# An antibody Fv against a helix and sheet edge of glutaredoxin

A glutamate projects from a helix of this Actinomycetota glutaredoxin, offering a charged hydrogen-bond acceptor amid alanines, a leucine and arginines. Valine-rich strands lie alongside.

Target sequence: MRDGSVMEIVLLSQDHCKWCDDAKAILERITPAYPASFVVVDLDSAAGRELAARGGVLFPPGLFIDGDLFSYGRLSQRKLARELDQQLSNRDQR

Starting Fv: VH: EVQLVESGGGLVQPGGSLRLSCAASGYTFTDYFIHWVRQAPGKGLEWVGYNDPKTGTSNYNEKFKGRFTISSDKSKNTAYLQMNSLRAEDTAVYYCSRLTDFGGFAYWGQGTLVTVSS VL: DIQMTQSPSSLSASVGDRVTITCRASQATNGLLAWYQQKPGKAPKLLIYSVSSLQTGVPSRFSGSGSGTDFTLTISSLQPEDFATYYCQESSRIPITFGQGTKVEIK

Modelled complex:
């Protein structure tokens, strides 16, 4: 099923985090337009701790696309949409 | 290619100590935690803990805290599991592994057998 | 700690059968659930990560589903090489925990 056709997004999140809630709303709104899926990972989980450490996430939320840090802190919908458009274009050149 | 190779297993008497090594290659060692997972003969998998090679921070399954120490040496791309006060129930194959960003263990060594027997 | 309970503990099935293995978590998880296959004398092999994502090189007859506390591994058409023990694993919390395993025997 995974063959590189779906972009995998991780949102590192915490409870009581306004920017985390906003980021989730952005992802729910725009990812249906792309071959993309996302999962919300608790920053205090084993996977969350490891991913935050590797990506250098200093404060939530953290957003990773296919394992690479895209941003942390307040998420820009416009910047994210631009990145997803670019990723989709790169995949079509295969 | 990512490779993990455990070594240092063997026969040890109860109350003894043993240090296992996990030599890592094929990736930037400090970018990923090294986890230890064990499996007693005929039994299931049991997570022991991890070490973050970048900071030296470790975390443990509470069951092993105080007897087992996980560490690493980033100059040698090697993680360690120091086991003290060994008991018969510590007899197992010990694996080191790397966790993926999505919480699964995709890379495993072949394991090293520790036998605790009088 | 999250306890993972697999069902059944063992099963026997024929080549071509659809096989379903379930895993129940003692608490809700955040979707970081994985499935492994292990053959005697070998390290576990990752099949499924993030509940339903197929690891590279794993045959498409394997699939995962579920959410919250209930998760399922399905083998759509059992093959002779699928004789193995299967484990679920969560990493929503520390400690990371595994199910007790399900042994699949081929008739």

Binder residues are marked HC (heavy chain) or LC (light chain), and unmarked residues belong to the target. Numbering runs sequentially along each chain and follows no antibody scheme. All structures and binding effects here, however believable, were computed and not measured.

At the start, HC Phe33 and HC His35 hydrogen-bonded to that glutamate, Glu50. Each candidate was built from, and compared with, the best design so far, called the working design.

## The helix and the heavy-chain loops

The first candidate carried HC Asp31→Ser in CDR-H1, where the aspartate grazed Arg54. The edit was predicted to be damaging. The serine variant had no reliable pose, so loss of a weak charge attraction is only a possible cause.

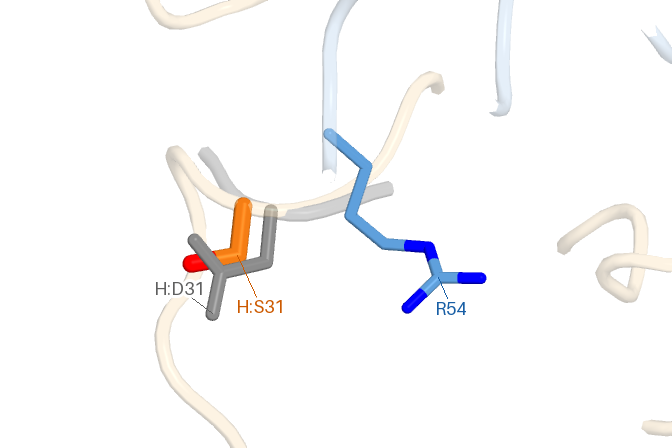
HC Asp31→Ser near Arg54, with the old side chain gray, the new one orange and target residues blue. Here and below, any dashes link polar atoms that lie close in one sampled model; the text goes by what most predictions agree on, which may be fewer bonds.

HC Phe33→Arg/Lys54→Arg/Asp101→Met came with LC Tyr49→Thr. HC Phe33 lay against Glu50 and Ala53, HC Lys54 brushed Ala53 and Arg54, HC Asp101 touched Leu51 and formed a salt bridge with Arg54, and LC Tyr49 hydrogen-bonded to Glu8. Predicted affinity fell. The complex could not be modelled confidently, and no single edit could be blamed.

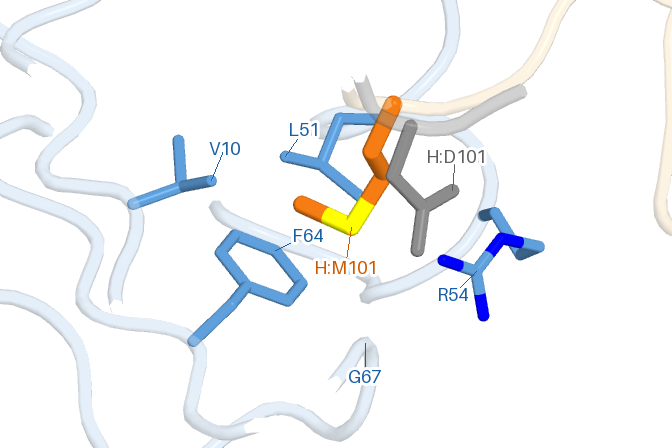
HC Asp101→Met, laid onto the earlier pose, with Val10, Leu51, Arg54, Phe64 and Gly67.

In CDR-H3, HC Asp101→Phe/Phe102→Leu replaced the salt-bridging aspartate and a ring resting on Glu8, Val10 and Val39. The modelled interface improved, and this became the working design. HC Phe101 reached Val10, Leu51, Phe64, Asp66 and Gly67, HC Leu102 kept only Glu8, and HC Tyr50 gained Ala46. Covering a partly hydrophobic patch probably outweighed the salt bridge, although neither edit was tried alone.

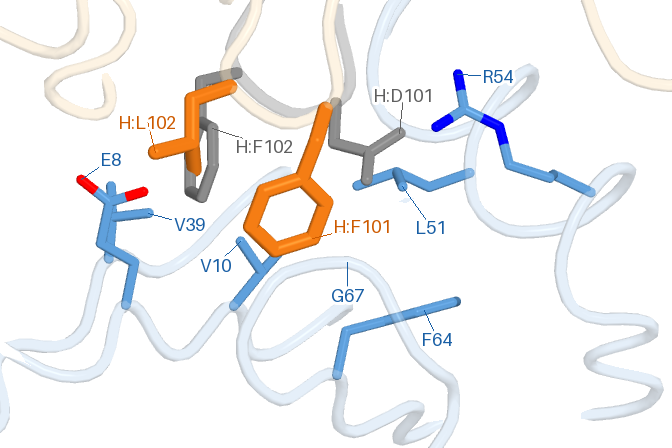
HC Asp101→Phe/Phe102→Leu among Glu8, Val10, Val39, Leu51, Arg54, Phe64 and Gly67.

## The start of the helix, its face and the adjoining strands

LC Ile94→Gln altered a CDR-L3 residue that sat against Ser45, Ala46 and Arg49. Predicted affinity rose, and the edit was kept. Glutamine retained Ser45 and hydrogen-bonded to the Ala46 backbone. HC Trp47 also met Ala46 and LC Ser92 formed a main-chain hydrogen bond with Asp42, while LC Tyr49 lost its bond to Glu8. An amide probably suited the start of the helix, where backbone groups lack helical partners.

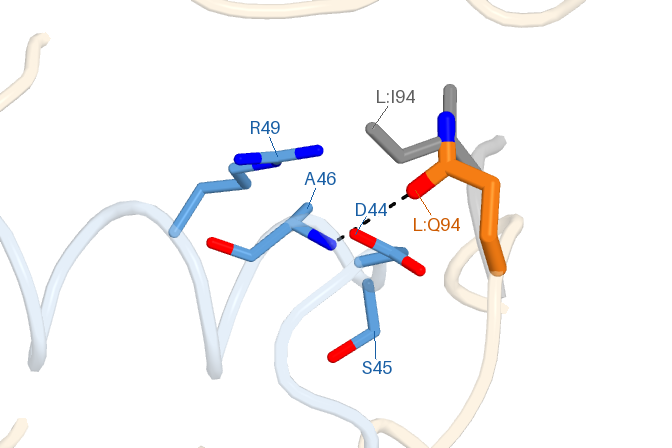
LC Ile94→Gln beside Asp44, Ser45, Ala46 and Arg49.

HC Tyr32→Trp and LC Ser91→Thr enlarged a ring lying on Arg54 and a small residue skimming Ser45 and Ala47. Together they were predicted to be damaging. Both new residues kept the same partners, so the contacts did not explain the decline.

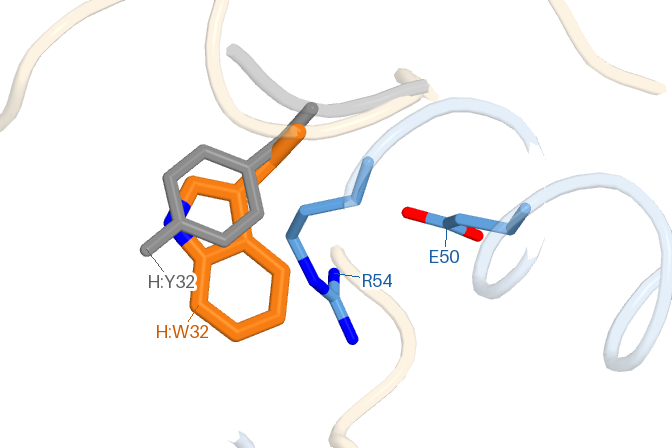
HC Tyr32→Trp with Glu50 and Arg54.

LC Leu32→Ser changed a CDR-L1 side chain packed against Val41. Predicted affinity was lower. Serine only grazed Val39 and Val41, and was presumably too short and polar to cover these strand valines.

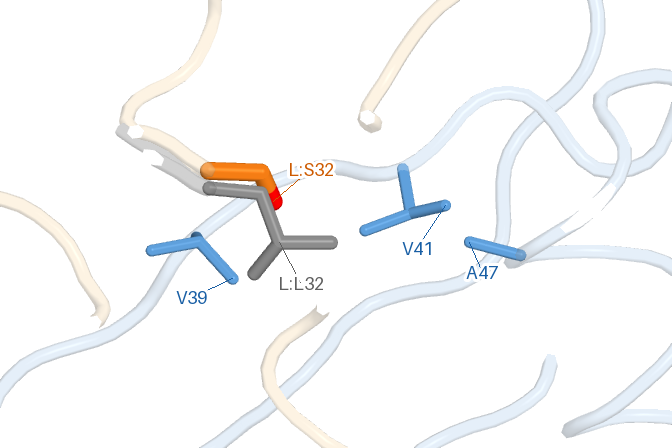
LC Leu32→Ser near Val39, Val41 and Ala47.

Another candidate combined HC Tyr32→Ser/Phe33→Asn with LC Tyr49→Ile/Ser91→Gly. The heavy-chain rings covered Arg49, Glu50, Ala53 and Arg54, whereas LC Tyr49 lightly touched Glu8 and LC Ser91 skimmed Ser45 and Ala47. The modelled interface deteriorated sharply, leaving no dependable pose. Stripping both rings from the helix was a plausible but unproven cause.

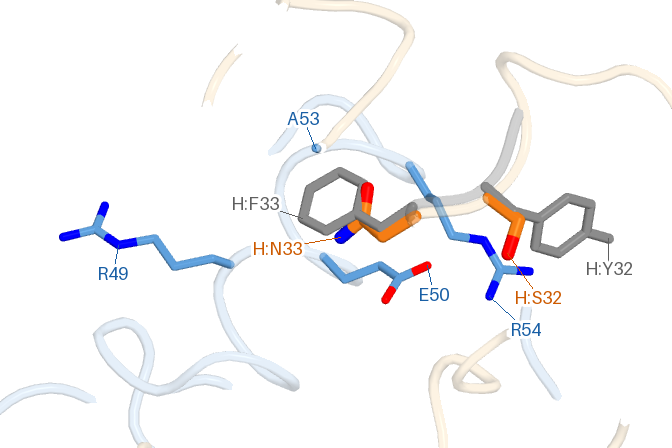
HC Tyr32→Ser/Phe33→Asn, laid onto the earlier pose, with Arg49, Glu50, Ala53 and Arg54.

LC Tyr49→Asp/Leu54→Gln replaced the framework tyrosine grazing Glu8 and a CDR-L2 leucine with no steady target contact. The pair was predicted to be advantageous and was carried forward. LC Asp49 had no stable partner and LC Gln54 merely brushed Arg2, but HC Leu102 gained Arg2 and LC Asn30 hydrogen-bonded to the Val40 backbone. The benefit may therefore have been indirect.

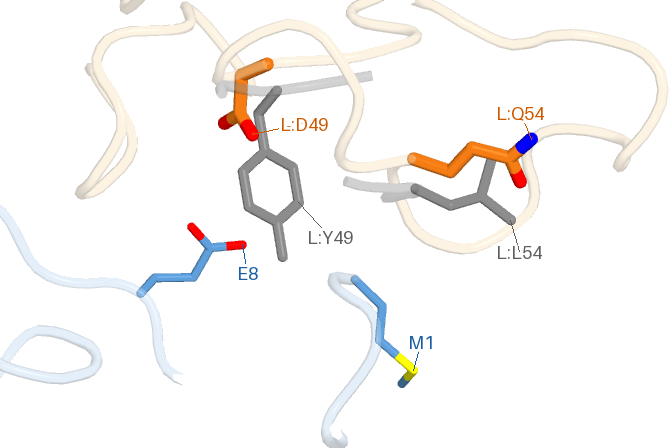
LC Tyr49→Asp/Leu54→Gln with Met1 and Glu8.

Also in CDR-L2, LC Ser50→Tyr/Thr56→Met replaced a serine grazing Glu8 and Val39 and a threonine hydrogen-bonded to the Met1 backbone. Predicted affinity fell steeply. The tyrosine lay on Val39 and bonded to the Val40 backbone, and the methionine rested on Met1, but the pose shifted. Despite fresh contacts with Ala46, Ala47 and Glu50, HC Phe33 lost Arg49, and HC Trp47 and HC Tyr50 lost Ala46. The added bulk probably displaced a better overall fit.

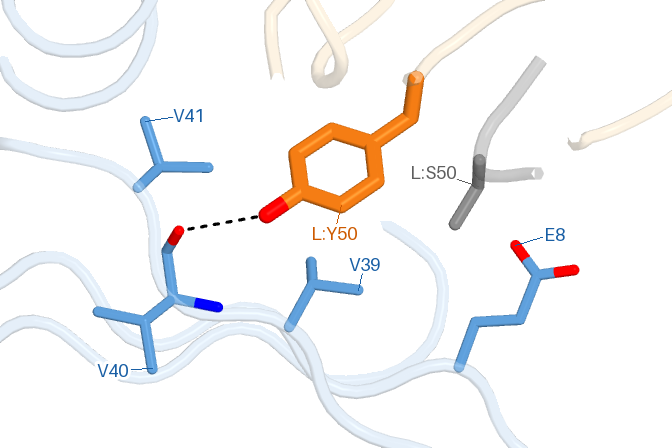
LC Ser50→Tyr beside Glu8, Val39, Val40 and Val41.

LC Asn30→Asp/Ser92→Asn/Arg93→Ile/Gln94→Asn revised CDR-L1 and CDR-L3. LC Asn30, LC Ser92 and LC Gln94 had bonded to the backbone of Val40, Asp42 and Ala46 respectively, while LC Arg93 brushed Asp42 and Ser45. Predicted affinity was higher, making this the working design. LC Asn92 bonded to the Val40 and Asp42 backbone and packed against Val41, and LC Asn94 bonded to the Asp44 and Ala46 backbone. LC Asp30 and LC Ile93 made only glancing contact, and HC Tyr50 lost a contact with Arg49. Short amides, which both donate and accept hydrogen bonds, seemed well matched to this exposed backbone, though their contribution was not isolated.

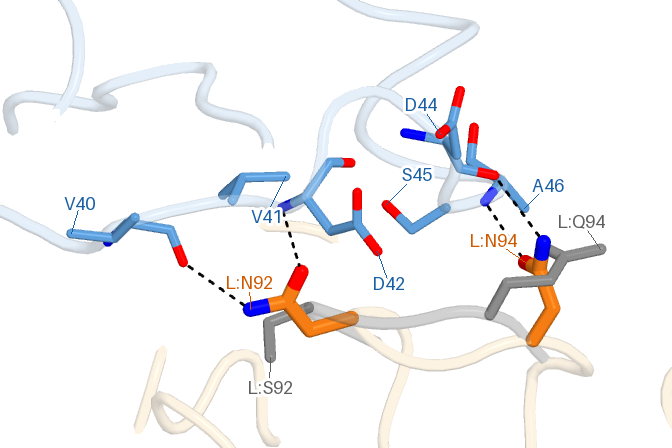
LC Ser92→Asn/Gln94→Asn along Val40, Val41, Asp42, Asp44, Ser45 and Ala46.

## The helix from Ala46 to Arg54

HC Thr100→Arg changed a CDR-H3 residue that just reached Arg54. The edit was predicted to be severely damaging. No trustworthy pose emerged, but a long, positive side chain could have crowded or repelled the target's arginine.

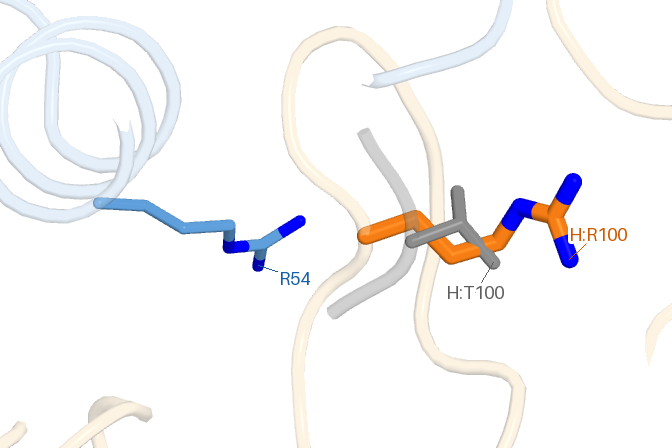
HC Thr100→Arg, laid onto the earlier pose, near Arg54.

HC Tyr50→Phe removed the hydroxyl from a CDR-H2 ring lying on Ala46. The modelled interface deteriorated. Phenylalanine still met Ala46, so the hydroxyl apparently mattered in a way the contacts did not reveal.

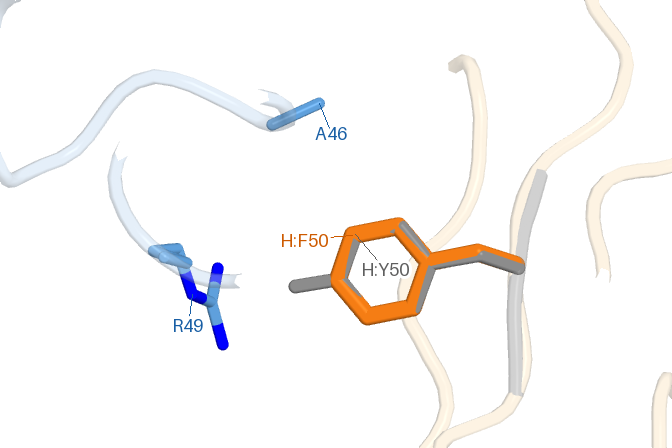
HC Tyr50→Phe with Ala46 and Arg49.

HC Tyr32→Arg/Leu99→Ala/Thr100→Gln was combined with LC Ser91→Asn. HC Tyr32 rested on Arg54 and HC Leu99 on Ala47, while HC Thr100 grazed Arg54 and LC Ser91 skimmed Ser45 through Ala47. Predicted affinity was much lower. HC Arg32 put like charges together at Arg54, HC Ala99 only brushed Glu50, and the other new residues made slight contact. HC His35 lost its bond to Glu50, HC Phe33 lost Ala53 and HC Trp47 lost Ala46. Repulsion and reduced packing may both have contributed.

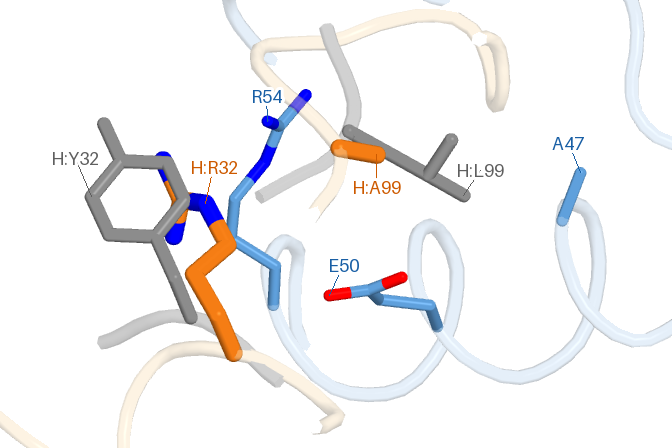
HC Tyr32→Arg/Leu99→Ala with Ala47, Glu50 and Arg54.

HC Leu99→Asp/Phe101→Pro replaced the leucine on Ala47 and the ring spanning Glu8, Val10, Asp66 and Gly67. The modelled interface deteriorated greatly, and the pose became uncertain. Aspartate may have brought negative charge too near Glu50, while proline may have distorted CDR-H3 and uncovered the patch.

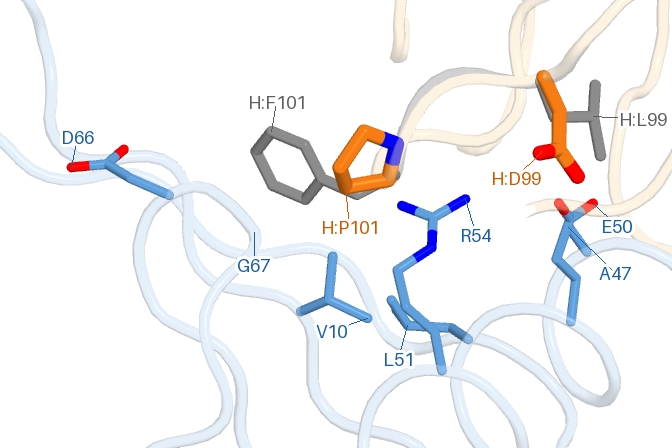
HC Leu99→Asp/Phe101→Pro, laid onto the earlier pose, with Val10, Ala47, Glu50, Leu51, Arg54, Asp66 and Gly67.

HC Tyr32→Phe took the hydroxyl from the ring against Arg54. It was predicted to be tolerated, with no clear gain, so the working design kept tyrosine. Phenylalanine still lay on Arg54, suggesting that the ring mattered more than the hydroxyl.

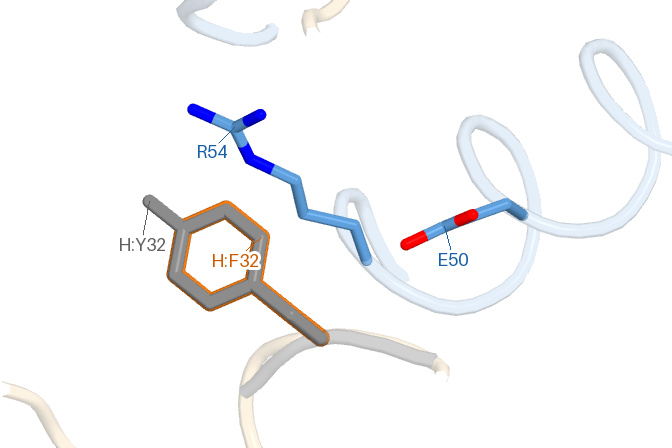
HC Tyr32→Phe beside Glu50 and Arg54.

## The whole interface

The best design carried HC Asp101→Phe/Phe102→Leu and LC Asn30→Asp/Tyr49→Asp/Leu54→Gln/Ser92→Asn/Arg93→Ile/Ile94→Asn. Its interface was modelled confidently, and its predicted affinity was far higher than at the start.

Final Fv: VH: EVQLVESGGGLVQPGGSLRLSCAASGYTFTDYFIHWVRQAPGKGLEWVGYNDPKTGTSNYNEKFKGRFTISSDKSKNTAYLQMNSLRAEDTAVYYCSRLTFLGGFAYWGQGTLVTVSS VL: DIQMTQSPSSLSASVGDRVTITCRASQATDGLLAWYQQKPGKAPKLLIDSVSSQQTGVPSRFSGSGSGTDFTLTISSLQPEDFATYYCQESNINPITFGQGTKVEIK

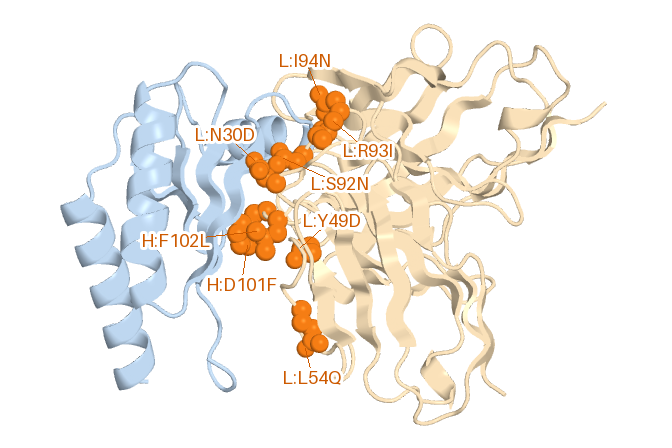
The final complex, with the target pale blue, the binder pale orange and side chains that differ from the start as orange spheres.

On the helix, the predictions favor tyrosine or phenylalanine at HC 32 against Arg54, with HC Phe33 and HC His35 holding Glu50. HC Trp47, HC Tyr50 and LC Ile96 surround Ala46, and HC Leu99 covers Ala47. Of these, only HC 32 and HC 50 were edited singly, and HC 50 preferred to keep its hydroxyl.

On the strands and loops, they favor a ring at HC 101 over Val10 and Gly67, paired with leucine at HC 102, and a hydrophobic LC 32 on Val39 and Val41. LC Ser53 supplies a hydrogen bond to Glu8. Amides at LC 92 and LC 94, most clearly the latter, appear to suit the backbone between Val40 and Ala46.

The predictions disfavor new positive charge near Arg54, loss of HC Asp31 and, judging from combined edits, removal of the helix-facing rings, a small or acidic HC 99, and CDR-L2 bulk that shifts the pose.